# Editing a minibinder against FCF1

The target was the rRNA-processing protein FCF1 from Candidatus Mancarchaeum acidiphilum.

Target sequence: MLMEVIIDTSSLVFSARNKCDIISRINSEIPNAEICVSKGVIRELEGISKGNGGNSIAARTAIEILKNKKVKVYNNNEYVDQWIYNHALENKTQGIGQVIVTNDTEIYNRIKSEKITVKKSTIKCFLK

Starting binder sequence: MEEMIEALRELWEESDDLDEVDRTLMRYVSLVMKMPGKSDAEESAFLASMMEIADLIEERRAQ

A model of the two together, with the target as the first chain:
């Protein structure tokens, strides 16, 4: 059965910073994953990529990963955290299998409180 | 891919131009992501090596 795996900017940047291809990790840990991002994630990565901070190279690397991997992009104009919350609740209402992957503590806690499966990427490149 | 890793590491050690190392790193990432036939394990190992050098770039930029 197809499992919708929704990732955000925080998980992509964290994974790249920790020398991990999060897409490959998801595909290895979650059978039949369909990996999804909001288009807002791409916009956020582009913003980070223009800076000179430690996340700039990680963000540019994440963009290259997204370009070259099978990832579904949801076109919308919402802020990423609001889109994730709304989309996860809609999936829950529809009975669609899903996993939210985020390293943002606020998003993690909000999703967890709705009893929706949520995981974060670790420094050892697995999901917990 | 190993030859790219070694070439980038040599460039890191020899070049004073952090932007040159950054551009070369990103060029290698782009080339490898487009290569057919690579395994997930090979790709992940390559990315880990690139991010190791990215950390070195960012440490020096912060000085």
């Amino acid at each position: 059965m197809l499992m919708e795996v929704i990732i955000d900017t925080s998980s992509l940047v964290f994974s790249a910073r920790n020398k991990c291809d999060i897409i490959s990790r998801i595909n290895s840990e979650i059978p039949n994953a369909e990996i999804c991002v909001s288009k807002g994630v791409i916009r956020e990565l582009e913003g980070i990529s223009k800076g000179n901070g430690g996340n700039s190279i990680a963000a540019r690397t994440a963009i290259e990963i997204l370009k070259n991997k099978k990832v579904k992009v949801y076109n919308n104009n919402e802020y990423v955290d609001q889109w994730i919350y709304n989309h996860a609740l809609e999936n829950k209402t529809q009975g669609i299998g899903q996993v939210i992957v985020t390293n943002d503590t606020e998003i993690y806690n909000r999703i967890k409180s709705e009893k929706i499966t949520v995981k974060k990427s670790t420094i050892k490149c697995f999901l917990k | 891919m190993e030859e790219m890793i070694e070439a980038l590491r040599e460039l890191w050690e020899e070049s004073d131009d952090l932007d040159e190392v950054d551009r070369t790193l990103m060029r290698y990432v782009s080339l490898v992501m487009k290569m057919p036939g690579k395994s997930d394990a090979e790709e992940s190992a390559f990315l880990a090596s690139m991010m190791e050098i990215a950390d070195l770039i960012e440490e020096r930029r912060a000085q």

All structures and binding effects described here were computed, not measured.

## M33L

The M33L variant was predicted to bind more strongly than the starting design. In the binder's second helix, M33 had rested against target E64, I65 and N68. Leucine kept those neighbors, although binder V29 lost touch with target E64. The contacts did not explain the gain, but the shorter, branched leucine may have filled the site with less flexibility to give up. The edit was carried forward.

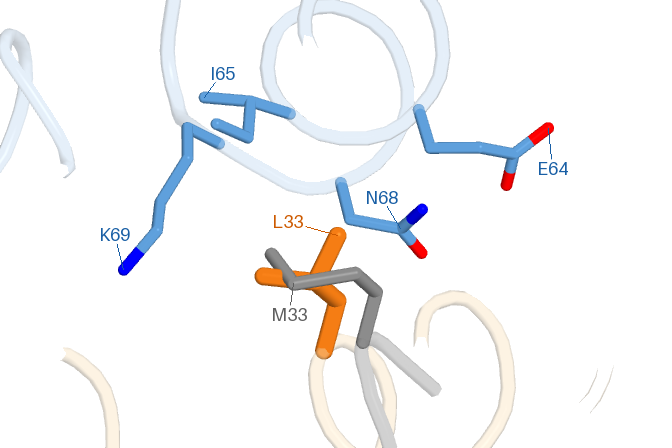
M33L beside target E64, I65, N68 and K69, with the old side chain in gray, the new one in orange and target residues in blue. Here and below, any dashes link polar atoms that lie close in one sampled model; some don't hold up in repeat predictions, and the text doesn't count them.

## R61Y

The prediction for R61Y was a gain over the best design so far. Near the end of the binder's third helix, R61 had sat close to another positive charge, target R60. The neutral tyrosine lay against target N52 instead, so relief of repulsion and the new contact could both have helped.

Elsewhere, binder L25 reached target I57, and binder S44 formed a hydrogen bond with target D21. Binder S30, D40 and L47 lost their respective contacts with target E64, S24 and D21. Y61 was kept alongside L33.

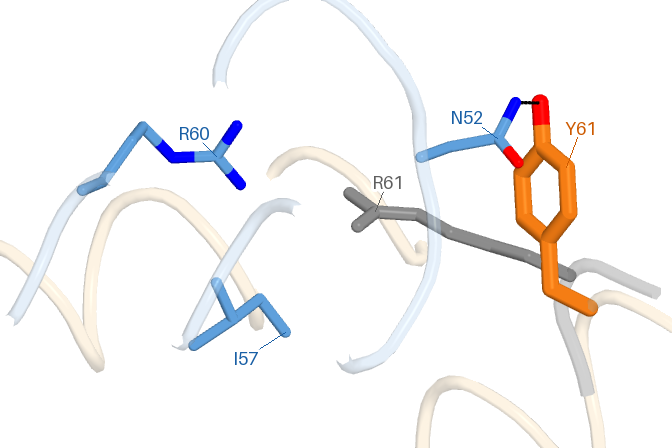
R61Y with target N52, I57 and R60.

## S44T

With S44T, the modelled association was far weaker than in the best design so far. S44, in the binder's third helix, had nestled against target D21 and hydrogen-bonded to it, and threonine did both as well. Binder M51 gained a contact with target R17, while binder A48 lost its contact with target K19. The extra methyl group may have nudged the helix out of place, though these small shifts did not clearly account for so large a loss.

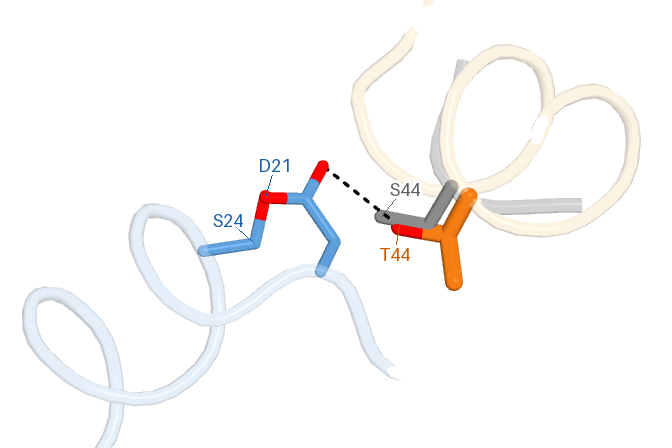
S44T with target D21 and S24.

## S44D

S44D was predicted to make the binder much less sticky toward the target. The variant could not be placed on the target with confidence, so its contacts were unknown. Aspartate is larger than serine, and it presumably also replaced a hydrogen-bond donor with a negative charge that repelled target D21.

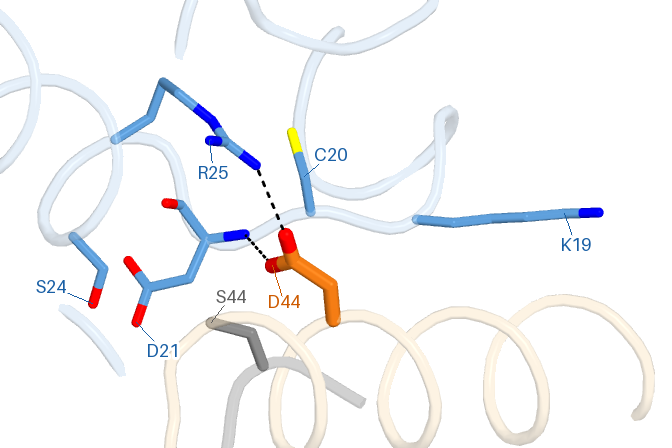
S44D with target K19, C20, D21, S24 and R25.

## S44H

Set against the best design so far, S44H showed far inferior predicted binding. No reliable model of the complex emerged. Histidine can donate a hydrogen bond, but its ring needs much more room than serine had occupied beside target D21. All three replacements were bigger than serine, which suggested a tight site, and S44 stayed.

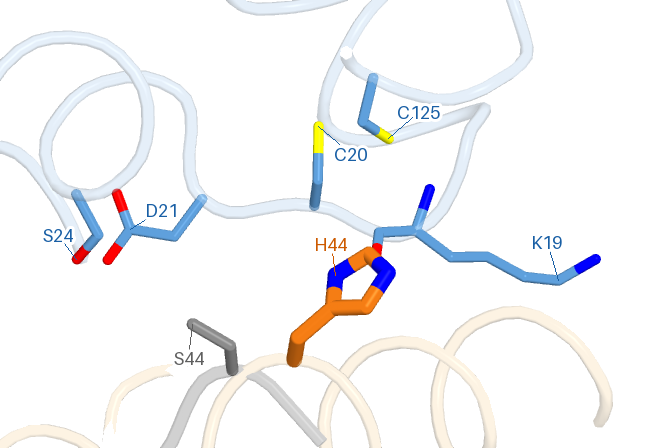
S44H with target K19, C20, D21, S24 and C125.

## D22G

The computed effect of D22G on binding was highly unfavorable. In the binder's second helix, D22 had touched target I57 and formed a salt bridge with target R60. Glycine has no side chain to do either job and tends to destabilize helices. Either drawback could have contributed, but the variant's position on the target was too uncertain to tell.

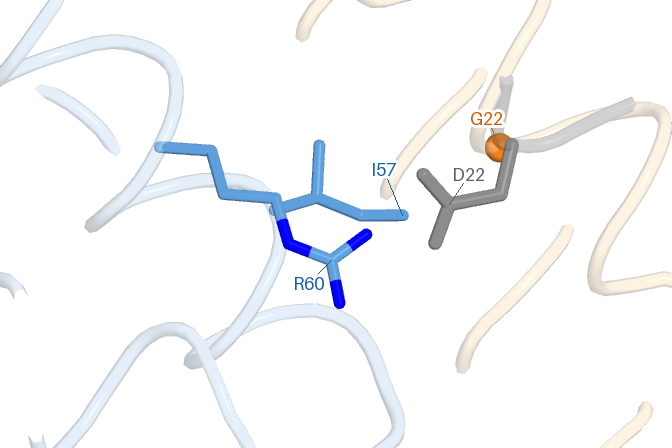
D22G with target I57 and R60.

## A48W

The A48W variant was expected to bind far less strongly than the best design so far. A48, in the binder's third helix, had laid its methyl group against target K19. Tryptophan gave no trustworthy bound arrangement, plausibly because its double ring could not fit where the two proteins came so close.

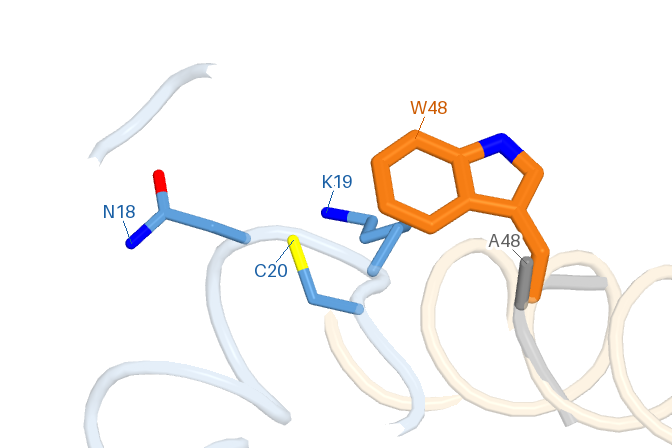
A48W, laid onto the earlier design's pose, with target N18, K19 and C20.

## E43K

For E43K, the prediction was a large loss. E43, in the binder's third helix, had formed a salt bridge with target K69 while lying near the negatively charged target D21. Lysine could in principle have paired with D21, but it would also have faced a like charge in K69. No dependable complex was obtained, and the loss suggested that the K69 pairing mattered more than the repulsion from D21.

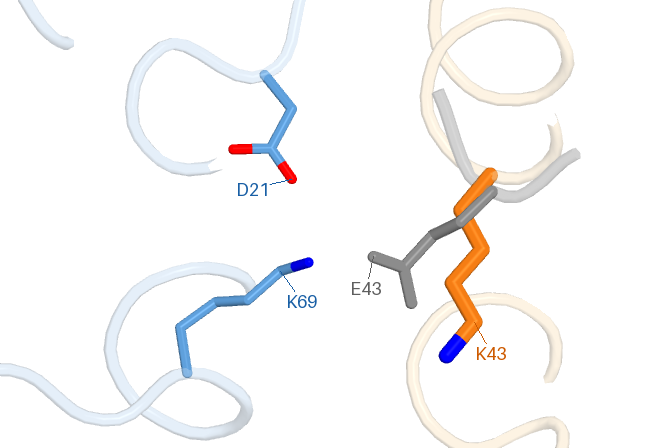
E43K with target D21 and K69.

## A54D

In the A54D variant, the computed interaction was much weaker than in the best design so far. A54, in the binder's third helix, had made a nonpolar contact with target I57. The variant's binding mode was unresolved, but pressing a carboxylate against isoleucine would probably strip it of water without supplying a polar partner.

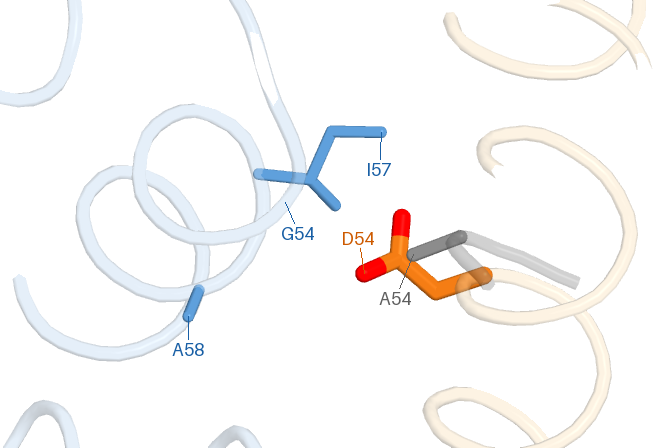
A54D with target G54, I57 and A58.

## D22E

D22E left the binder less sticky toward the target in the prediction. Like aspartate, glutamate touched target I57 and formed a salt bridge with target R60. Binder S30 regained a hydrogen bond to target E64, but binder M51 parted from target K19, and binder Y61 from target N52. Accommodating the longer side chain may have shifted the binder, so charge alone appeared insufficient here. D22 was retained.

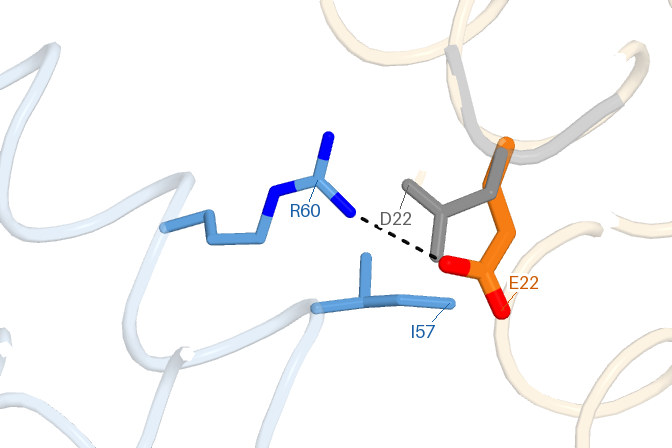
D22E with target I57 and R60.

## S30R

Compared with the best design so far, S30R had superior predicted binding. S30, in the binder's second helix, had only grazed target E64. Arginine lay along that glutamate and formed a salt bridge with it, a combination of reach and opposite charge that likely explained the gain. Binder L33 also gained a backbone hydrogen bond to target N68, while binder E58 lost a hydrogen bond to the backbone of target G54. R30 joined L33 and Y61 in the design carried forward.

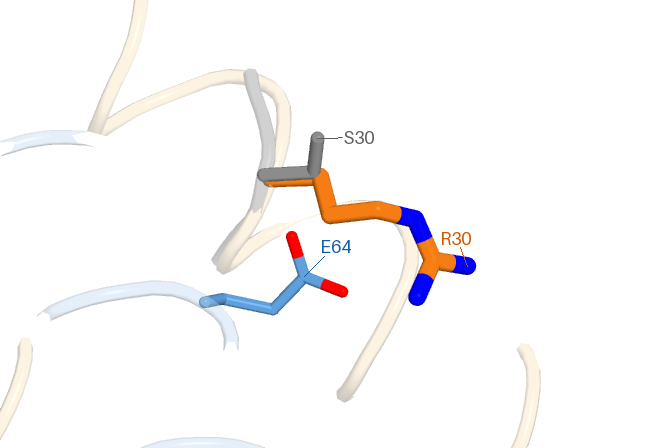
S30R with target E64.

## A48G

A48G had a strongly unfavorable effect on modelled binding. Without alanine's methyl group, the binder hardly reached target K19 at this position. Binder M51 also lost touch with K19, and binder S44 lost its hydrogen bond and close fit with target D21. Since tryptophan had fared badly too, alanine seemed the right size to seat this stretch of helix, which glycine may also have loosened.

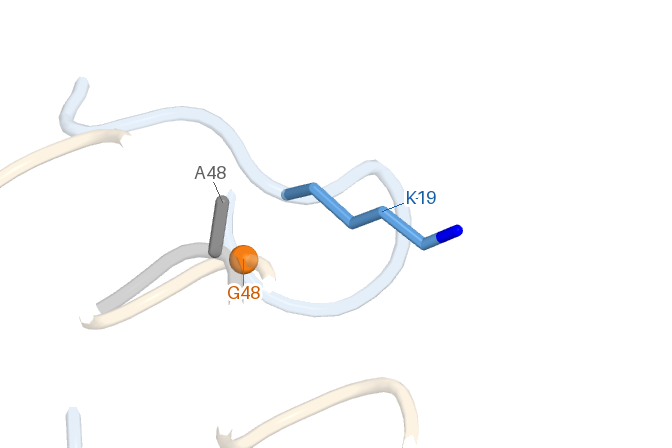
A48G with target K19.

## D22Y

The D22Y variant was predicted to bind far more weakly than the best design so far, and it had no convincing placement on the target. Tyrosine put a bulky, neutral ring where aspartate had touched target I57 and paired with target R60. Together with the glycine and glutamate results, this pointed to a need for both negative charge and short length.

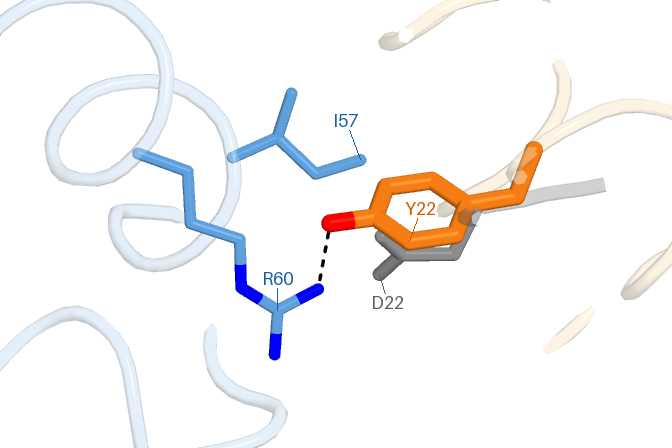
D22Y with target I57 and R60.

## A48E

The computed result for A48E was a large loss. Glutamate still rested against target K19, as alanine had, but formed no salt bridge with it. Binder L25, S44 and L47 lost their close fits with target I57, D21 and I65, respectively. The larger side chain may have pushed the surfaces apart, showing how a nearby opposite charge need not make up for a poor fit.

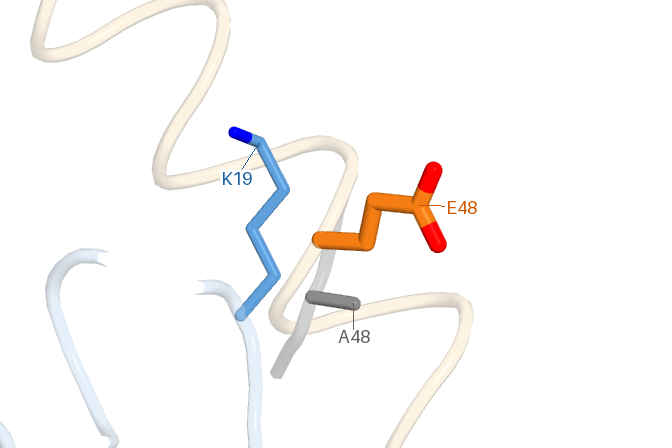
A48E with target K19.

## E58V

With E58V, the predicted hold on the target was far weaker than in the best design so far. E58, in the binder's third helix, had formed a salt bridge with target R17 and lain against target G53 and G54. Valine kept the glycine contacts but could not make the salt bridge, probably the main cost. Binder M51 exchanged target K19 for target T61, binder L25 left target I57, and binder L33 lost its backbone hydrogen bond to target N68.

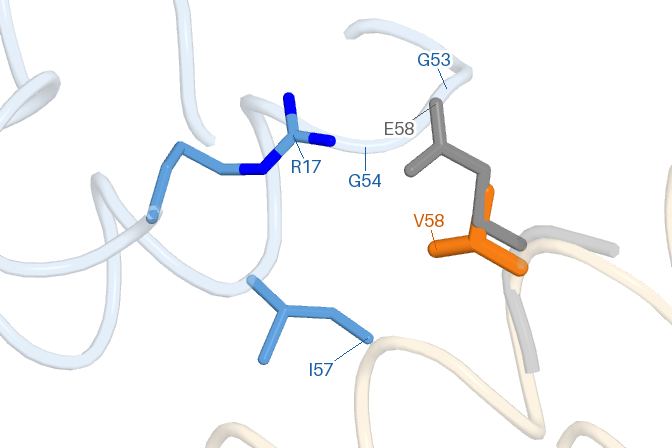
E58V with target R17, G53, G54 and I57.

## L33M

L33M, which restored the starting residue, made the modelled binder much less sticky. Methionine still touched target I65 and N68, but lost leucine's contact with target E64 and the backbone hydrogen bond to N68. Binder V29 reached E64 again, while binder R30 lost its salt bridge with it. Binder S44 and M51 also fitted less closely against target D21 and K19, respectively. Leucine had now been favored in both directions, here perhaps partly because it let R30 pair with E64.

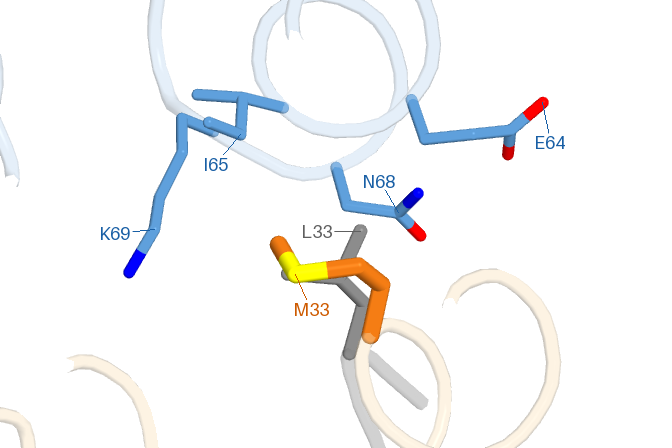
L33M with target E64, I65, N68 and K69.

## S44D in the design carrying R30

Against the best design so far, S44D was again far inferior in predicted binding, and the complex again could not be modelled reliably. Serine had still been hydrogen-bonded to target D21, so the same crowding and charge repulsion probably applied. The added R30 salt bridge did not rescue the edit, and S44 remained.

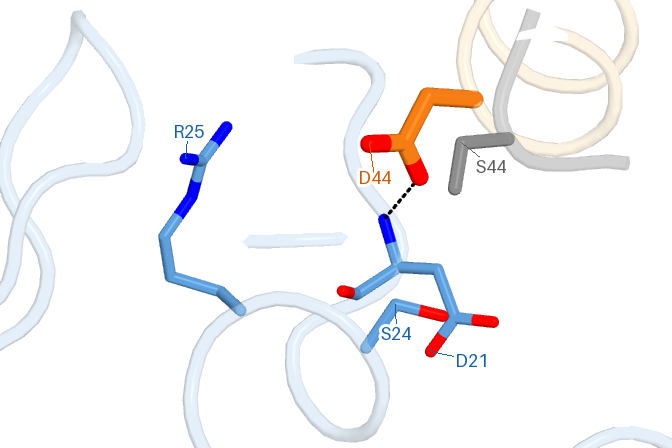
S44D with target D21, S24 and R25.

## The resulting design

The best design overall carried S30R, M33L and R61Y, and was predicted to bind far more strongly than the start, with a confidently modelled interface.

Final binder sequence: MEEMIEALRELWEESDDLDEVDRTLMRYVRLVLKMPGKSDAEESAFLASMMEIADLIEERYAQ

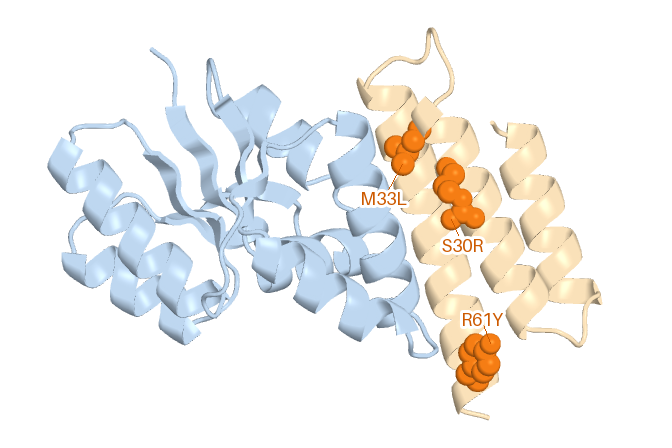
The whole final complex, with the target in pale blue, the binder in pale orange and the side chains that differ from the start as orange spheres.

## What this target wants from a binder

The predictions favored opposite charges placed at the right distance: binder D22 for target R60, binder R30 for target E64, binder E43 for target K69 and binder E58 for target R17. Binder D55 also paired with target R17 and K19, though it was never edited.

Where the third helix approached the target closely, the models favored small residues: serine at 44 to hydrogen-bond with target D21, alanine at 48 against target K19, and nonpolar alanine at 54 against target I57. Larger side chains suited other sites, with leucine at 33 against target E64, I65 and N68, and tyrosine at 61 against target N52. Binder L25, M26, L47, M51, E52 and I57 supplied further contacts, but their preferences went untested.

The predictions argued against enlarging binder positions 44 or 48, using glycine at 22 or 48, putting an acid at 54, or removing the acids at 22, 43 and 58. They also disfavored arginine at 61, near target R60. Even the conservative edits D22E, S44T and L33M lowered predicted binding, so length and shape appeared to matter alongside chemistry.